Antibody substitutions against a bacterial Fe2OG dioxygenase domain

The target was a bacterial Fe2OG dioxygenase domain-containing protein, possibly one domain of a longer chain. Its site combined acidic loop residues, nearby lysines and patches of nonpolar and aromatic side chains.

Target sequence: MYYLMGISLEEKIKKNFNLENSFDQVIINEYEPGQGISNHIDCVSCFEDIIISVSLLSSCVMQFSKDREQQEILLQPRSLLLLSGEARYHWKHGIKAVKNDKWSDTIIPRKRRISITFRKIKE

Starting antibody Fv: VH: QVQLVQSGAEVKKPGSSVKVSCKASGYNFNTYYINWVRQAPGQGLEWMGRIYPLVGFTDYNGKFKGRVTITADKSTSTAYMELSSLRSEDTAVYYCARQRNSLSPFLYWGQGTLVTVSS VL: DIVMTQTPLSLPVTPGEPASISCRSSKSLLFRDGETLLYWYLQKPGQSPQLLIYQVSKRASGVPDRFSGSGSGTDFTLKISRVEAEDVGVYYCAQGDLYEATFGGGTKVEIK

The two are predicted to dock like this:
């Protein structure tokens, strides 16, 4: 069982995924400091297995929760998060509505962040 | 029209390897799983593993882990299954099958490839 | 690992009569509310397998309504209300989850 977490994305990797031809929905979200999104699972009946989210401009900490378990991932700018398997179907994901993230022993101020989410619509 | 066309029959000696191809057409190869299923003579279906070609993720039946390698070539829309250290018990028809997502059935199947392992 | 057990292994039938095939899994196949990932395939002589039933009871396109699936949890049944000569072959139940797929051992349906 696997899910892929955010990685630094090079232009070659983005082109190799053929994102614009392999997916049929693109959602662009902008987050200012203090903005977030509630923990959720992307619509299971709406979208196929693989969801890809590209982070631009700034970083944020994304929360993952399942029952009483919690995990965090630092989404760095120019990184790609791929959700599949357990992470796609059983772990809720979200971003806290805060102005600063705590990551390890570091406080990271939130800045304007853009995410680009690619999904394939179920037939 | 979705098609999966497999490579031809092979005769192999014990201890060698075989690589079966499955060429897909009529759909976007990158975003559908290709599963490999084998069937020994007179026996049932046995799932070997699968690949998601877009990123190359694989899942394997633990029975075959270490002997099976599944790959995909996105530029030719072709999936491959390589089985190493062949034994006579590996004599079977090997099928590829397309799966839309992990919650879906195997709707389209290749024609099968007979691999015979004999000394 | 999930084990899929089918009974019977062989099922001789007279054309026009009903047939019933049982499949039992070693653990629940319930994925989410309303979704149970249980499939039925038919392999006619000399052919590749073909999908008959998905999600326990949903017929694939082109499958006659004499085929019906039922069950829940770990116990499932495929019924053929009136067997026809073209229904001869080996029937497999199968499960698929996020990690793997597993087939039952098969049930050979043949004409008496």
């Amino acid at each position: 069982m696997y899910y892929l977490m955010g990685i630094s994305l090079e232009e070659k990797i983005k082109k190799n995924f053929n994102l614009e031809n392999s997916f049929d929905q693109v959602i662009i979200n902008e987050y200012e400091p203090g903005q977030g999104i509630s923990n959720h699972i992307d619509c299971v009946s709406c979208f196929e297995d693989i969801i890809i989210s590209v982070s631009l401009l700034s970083s944020c900490v994304m929360q993952f929760s399942k029952d009483r378990e919690q995990q965090e991932i630092l989404l760095q700018p120019r990184s790609l998060l791929l959700l599949s398997g357990e992470a796609r179907y059983h772990w809720k994901h979200g971003i806290k509505a805060v102005k600063n993230d705590k990551w390890s022993d570091t406080i990271i101020p939130r800045k304007r962040r853009i995410s680009i989410t690619f999904r394939k619509i179920k037939e | 029209q979705v098609q999966l066309v497999q490579s031809g029959a092979e005769v192999k000696k014990p201890g060698s390897s075989v690589k079966v191809s499955c060429k897909a057409s009529g759909y976007n190869f990158n975003t559908y799983y290709i599963n490999w299923v084998r069937q020994a003579p007179g026996q049932g279906l046995e799932w070997m593993g699968r690949i998601y070609p877009l990123v190359g993720f694989t899942d394997y039946n633990g029975k075959f882990k270490g002997r099976v390698t599944i790959t995909a070539d996105k530029s030719t829309s072709t999936a491959y299954m390589e089985l190493s250290s062949l034994r006579s018990e590996d004599t079977a028809v090997y099928y590829c099958a397309r799966q839309r997502n992990s919650l879906s059935p195997f709707l389209y199947w290749g024609q099968g490839t007979l691999v015979t392992v004999s000394s | 690992d999930i084990v899929m057990t089918q009974t019977p292994l062989s099922l001789p039938v007279t054309p026009g009569e009903p047939a019933s095939i049982s499949c039992r899994s070693s653990k629940s196949l319930l994925f989410r509310d309303g979704e149970t990932l249980l499939y039925w395939y038919l392999q006619k002589p000399g052919q590749s397998p073909q999908l008959l039933i998905y999600q326990v009871s949903k017929r694939a396109s082109g499958v006659p309504d004499r085929f019906s699936g039922s069950g829940s949890g770990t116990d499932f049944t495929l019924k053929i209300s009136r067997v026809e000569a073209e229904d001869v072959g080996v029937y497999y139940c199968a499960q698929g989850d996020l990690y793997e797929a597993t087939f039952g051992g098969g049930t050979k349906v043949e004409i008496k």

All structures and binding effects described here were computed rather than measured. Antibody residues are marked VH or VL and numbered sequentially along each chain, not by an antibody numbering scheme.

The first step was VH p.Ser102Asn in CDR-H3, where the serine hydrogen-bonded to target Asp49 through both backbone and side chain. The variant was predicted to be a far worse binder than the starting design. It could not be placed reliably on the target, perhaps because the longer amide did not fit the geometry of those bonds.

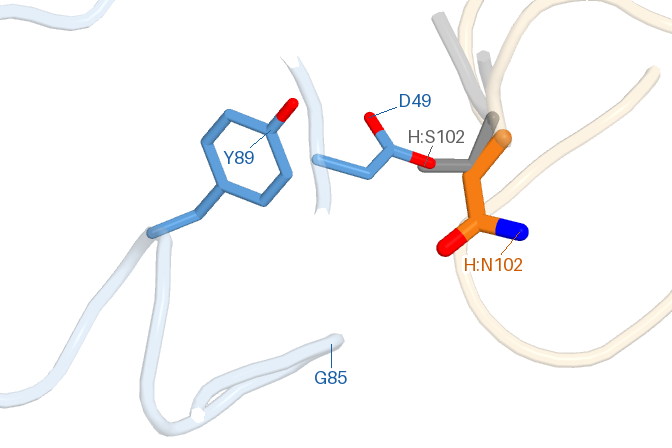
VH p.Ser102Asn, with the old side chain in gray, the new one in orange and target Asp49, Gly85 and Tyr89 in blue. Each close-up shows one of several predicted models, with close polar atoms joined by dashes; some don't hold up in repeat predictions, and the text doesn't count them.

The next step paired VH p.Thr58Phe with VL p.Leu98Asn. The threonine had no consistent target contact, while the CDR-L3 leucine rested against target Gly85 and Tyr89. Per the model, the pair probably lowered affinity sharply. No dependable pose emerged. Lost nonpolar packing was a plausible cause, but the added phenylalanine could also have been responsible.

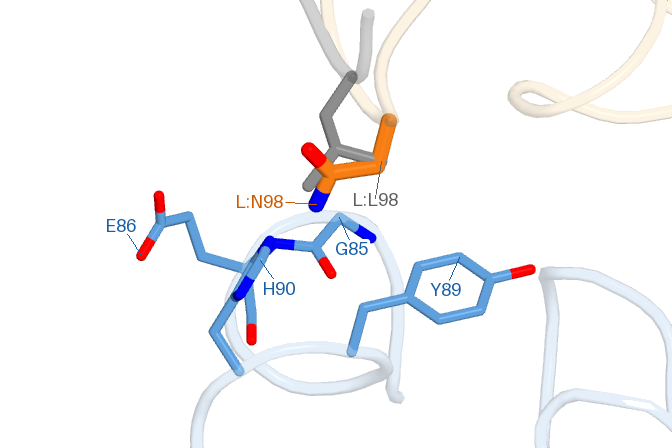
VL p.Leu98Asn beside target Gly85, Glu86, Tyr89 and His90.

VH p.Tyr33Met came with VH p.Leu103Trp. The CDR-H1 tyrosine packed against and hydrogen-bonded to target Asp49, and the CDR-H3 leucine touched target Tyr89. What the pair did, basically, was greatly reduce predicted binding. The antibody's placement became uncertain, possibly through loss of the tyrosine hydroxyl, crowding by tryptophan, or both.

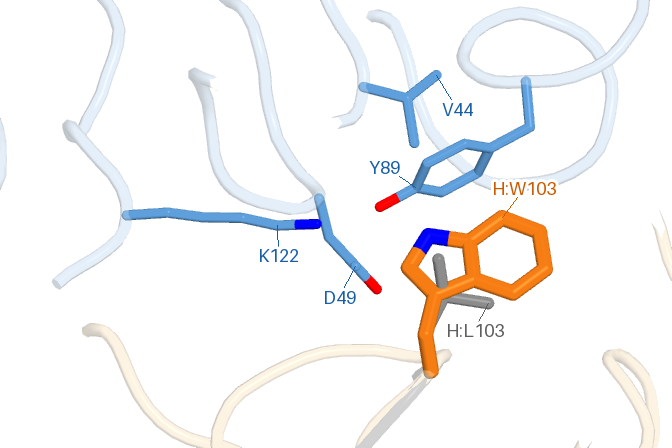
VH p.Leu103Trp laid onto the earlier design's pose, with target Val44, Asp49, Tyr89 and Lys122.

VH p.Tyr33Trp then replaced that same partner of target Asp49 on its own. Predicted affinity was roughly maintained, and the starting design remained the best design so far. Tryptophan also hydrogen-bonded to Asp49, suggesting that its ring NH could stand in for the hydroxyl.

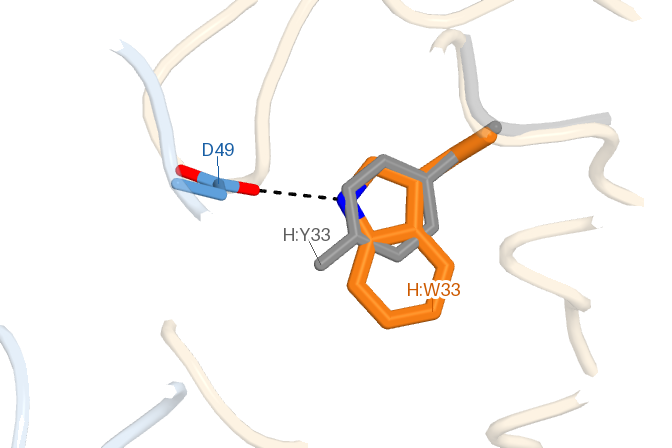
VH p.Tyr33Trp beside target Asp49.

VH p.Asn101Ser changed a CDR-H3 residue that hydrogen-bonded to target Glu48 and lay against Asp49. The variant's modelled engagement with the target likely intensified, making it the best design so far. Serine hydrogen-bonded to both acidic residues, so its compact hydroxyl may have suited this loop better. Elsewhere, VH Asn28 and Thr31 gained contacts with target Ser22 and Phe23 respectively, while VL lost some contacts.

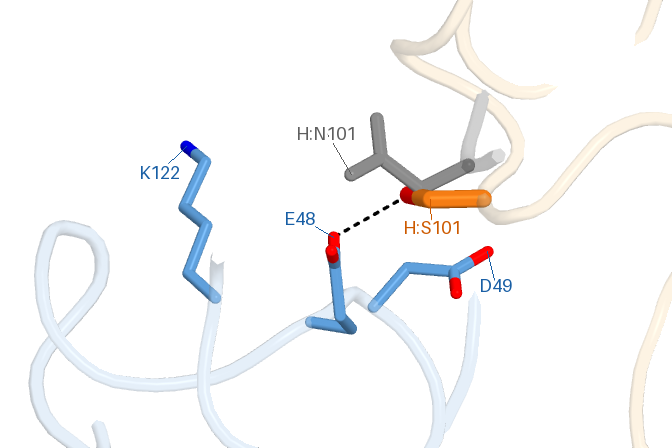
VH p.Asn101Ser among target Glu48, Asp49 and Lys122.

With VH Ser101 carried forward, VH p.Ser102Asn was combined with VL p.Leu98Val. The replaced serine bonded to target Asp49, and the leucine touched target Gly85 and Tyr89. With these substitutions, predicted binding went down steeply. No reliable pose was found. The asparagine had done the same alone, so little could be learned about valine.

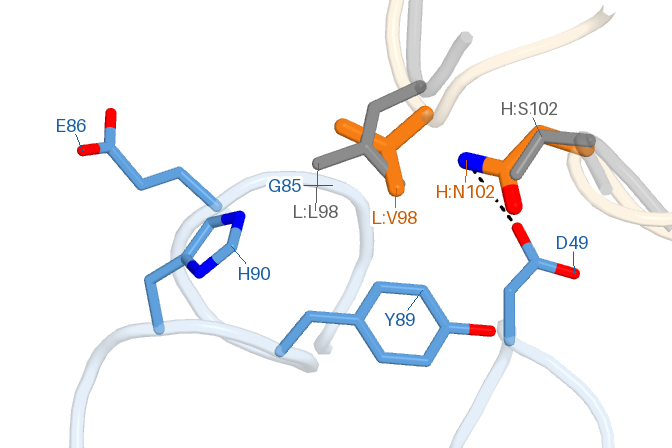
VL p.Leu98Val and VH p.Ser102Asn with target Asp49, Gly85, Glu86, Tyr89 and His90.

VH p.Tyr33Trp returned alongside VH p.Phe57Leu. The tyrosine bonded to target Asp49, and the CDR-H2 phenylalanine lay against target Ile50 and Leu82. The variant was a better predicted binder than the best design so far, and both substitutions were carried forward. Tryptophan kept the hydrogen bond, while leucine only grazed target Ile50, Leu82 and Ser84. These contacts did not explain the gain. Tryptophan alone had been neutral in an earlier background, but leucine was never isolated, so the credit belonged to the pair.

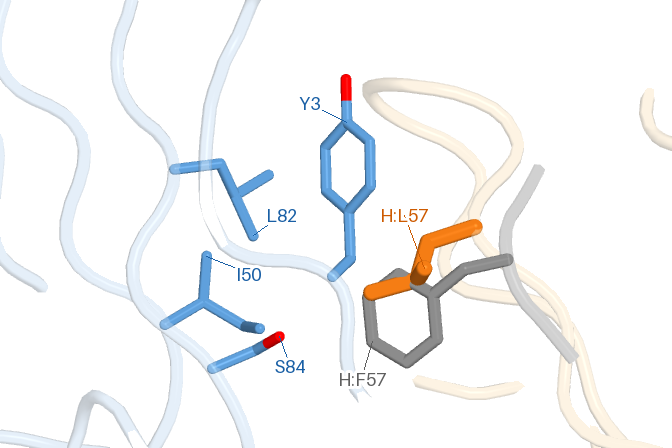
VH p.Phe57Leu near target Tyr3, Ile50, Leu82 and Ser84.

VH p.Leu57Asp next replaced the leucine that brushed target Ile50, Leu82 and Ser84. Per the model, this probably lowered affinity, and leucine stayed. Aspartate made only glancing contact with Leu82 and Ser84. A charge is costly to shield from water, which may have counted against it beside this largely nonpolar patch.

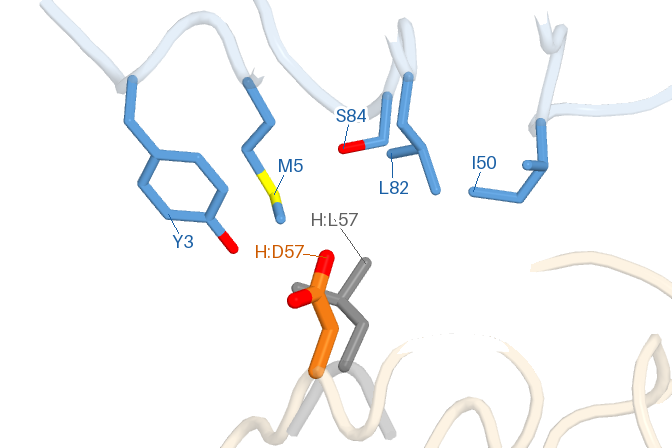
VH p.Leu57Asp near target Tyr3, Met5, Ile50, Leu82 and Ser84.

VH p.Ser101Asp altered the serine now nestled against target Glu48 and Asp49. Its basic effect was to reduce predicted binding. Aspartate formed a salt bridge with target Lys122 but sat close to both acidic residues, and their repulsion probably outweighed that attraction.

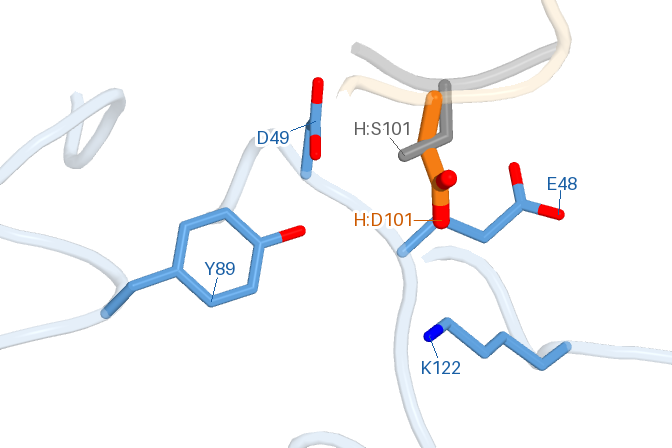
VH p.Ser101Asp among target Glu48, Asp49, Tyr89 and Lys122.

The following step joined VH p.Ser101Phe to VL p.Leu98His. The serine touched target Glu48 and Asp49, and the leucine touched target Gly85, Glu86 and Tyr89. Predicted affinity worsened greatly. The complex could not be modelled with confidence. A bulky ring may have crowded the acidic loop, though its effect could not be separated from the histidine's.

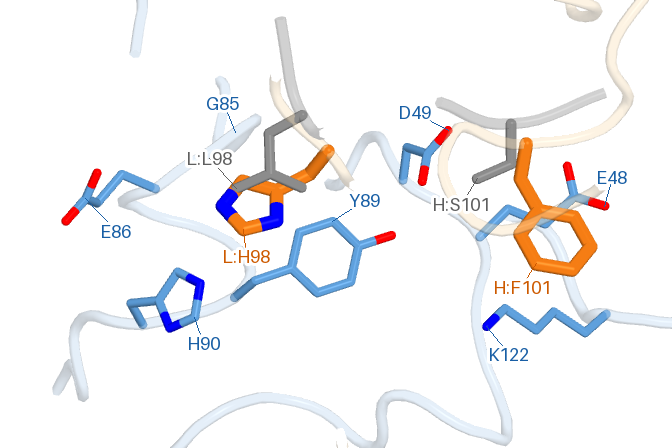
VL p.Leu98His and VH p.Ser101Phe with target Glu48, Asp49, Gly85, Glu86, Tyr89, His90 and Lys122.

VL p.Leu98Phe changed only the leucine lying on target Gly85, Glu86 and Tyr89. Modelled engagement likely remained steady, and leucine was retained. Phenylalanine kept those contacts and reached target His90, while salt bridges appeared and some packing disappeared elsewhere. This surface seemed to accept either nonpolar side chain, with no clear reward for extra size.

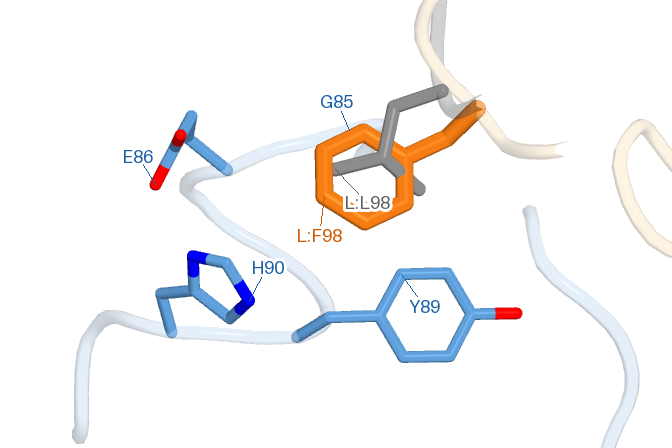
VL p.Leu98Phe beside target Gly85, Glu86, Tyr89 and His90.

VH p.Trp33Phe exchanged the tryptophan that hydrogen-bonded to target Asp49. With this substitution, predicted binding went down. Phenylalanine leaned on target Ile50 but had no donor to offer Asp49. Since tyrosine and tryptophan both supplied one, an aromatic ring alone was apparently not enough.

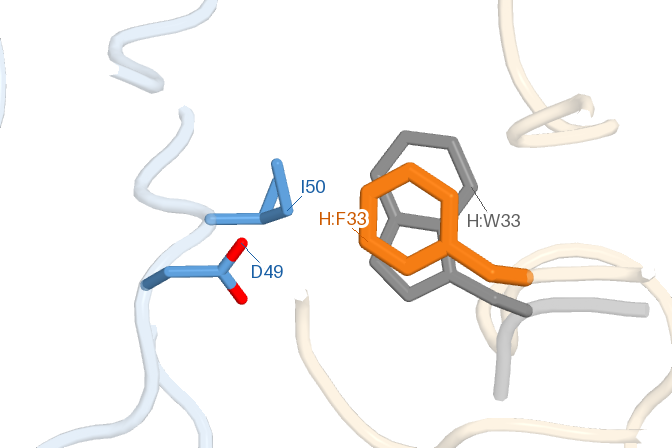
VH p.Trp33Phe beside target Asp49 and Ile50.

VH p.Ser101Asp was then paired with VL p.Tyr99Ser. The VH serine touched target Glu48 and Asp49, while the CDR-L3 tyrosine contacted target Tyr2, Gly85 and Glu86 and hydrogen-bonded to the Glu86 backbone. The variant was predicted to be a worse binder than the best design so far. Aspartate again bridged to target Lys122 amid like charges, and VL Ser99 made no lasting contact. Aspartate alone had produced a similar decline, leaving the tyrosine's contribution unclear.

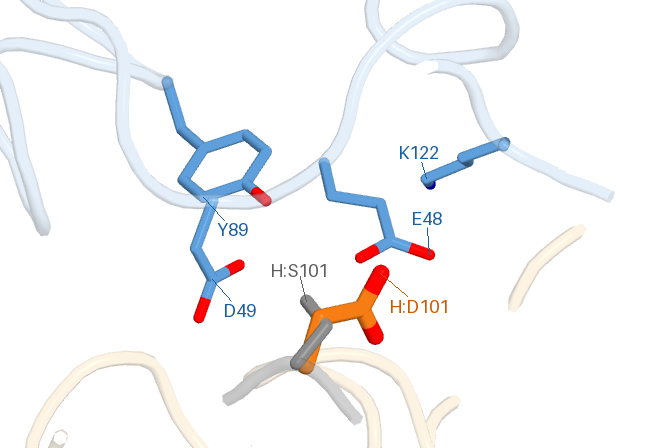
VH p.Ser101Asp with target Glu48, Asp49, Tyr89 and Lys122.

VH p.Ser101Thr added a methyl group to the side chain resting on target Glu48 and Asp49. Per the model, it probably lowered affinity by a large margin. Threonine still touched both residues, but VH Thr31 lost hydrogen bonds to target Ser22 and Lys120, and VH Arg100 lost its bond to the target Ile121 backbone. Branching so near the backbone may have shifted the neighboring antibody loops.

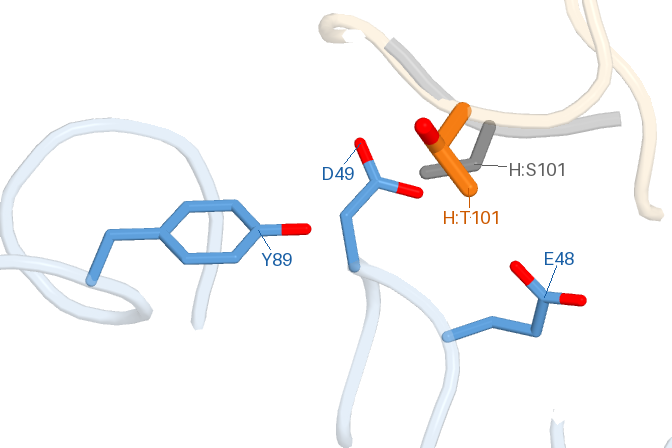
VH p.Ser101Thr beside target Glu48, Asp49 and Tyr89.

VH p.Ser101Arg was tried with VL p.Arg32Met. The serine lay against target Glu48 and Asp49, while the CDR-L1 arginine touched target Val44 and hydrogen-bonded to the Tyr89 backbone. In essence, the pair sharply reduced predicted binding. VH Arg101 formed a salt bridge with target Glu48 but approached the positive Lys122, and VL Met32 rested on target Tyr89. VH Thr31 again lost hydrogen bonds. Bulk, repulsion or removal of the VL arginine could each have contributed.

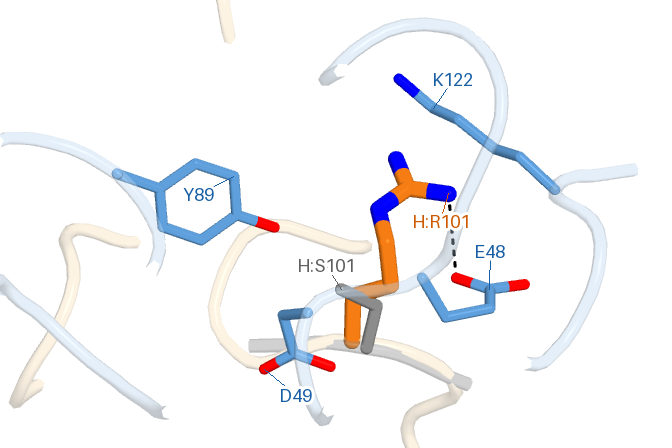
VH p.Ser101Arg among target Glu48, Asp49, Tyr89 and Lys122.

The best design overall carried VH p.Tyr33Trp, p.Phe57Leu and p.Asn101Ser, with VL unchanged. It was predicted to bind far better than the starting design, and its interface was modelled with moderate confidence.

Final sequence: VH: QVQLVQSGAEVKKPGSSVKVSCKASGYNFNTYWINWVRQAPGQGLEWMGRIYPLVGLTDYNGKFKGRVTITADKSTSTAYMELSSLRSEDTAVYYCARQRSSLSPFLYWGQGTLVTVSS VL: DIVMTQTPLSLPVTPGEPASISCRSSKSLLFRDGETLLYWYLQKPGQSPQLLIYQVSKRASGVPDRFSGSGSGTDFTLKISRVEAEDVGVYYCAQGDLYEATFGGGTKVEIK

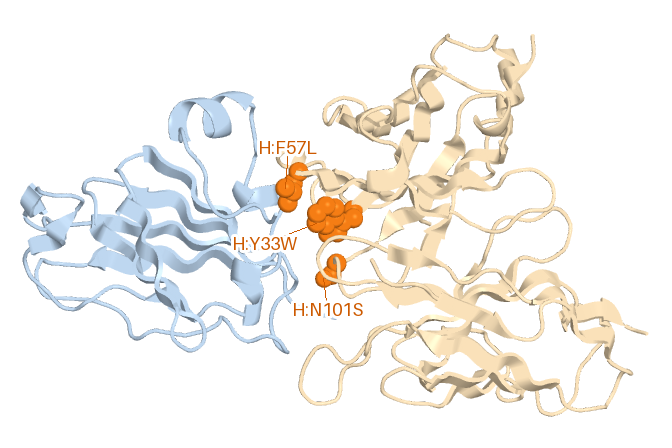
The final complex, with the target in pale blue, the antibody in pale orange and the substituted side chains as orange spheres.

The predictions favored a binder that met target Glu48 and Asp49 with closely fitting, neutral side chains able to donate hydrogen bonds. That meant serine at VH 101 and VH 102, and tryptophan or tyrosine at VH 33. Nonpolar residues suited the flanks: leucine at VH 57, in company with VH Trp33, and leucine or phenylalanine at VL 98 against target Tyr89. The modelled interface also included VH Tyr52, Leu54 and Val55 on nonpolar target residues, and polar contacts from VH Thr31 and Arg100, although none of these was varied.

The predictions argued against removing the donor at VH 33, placing aspartate at VH 57 or lengthening VH 102 to asparagine. At VH 101, they disfavored negative charge, branching near the backbone and probably large side chains, and even a new salt bridge did not make up for losing serine.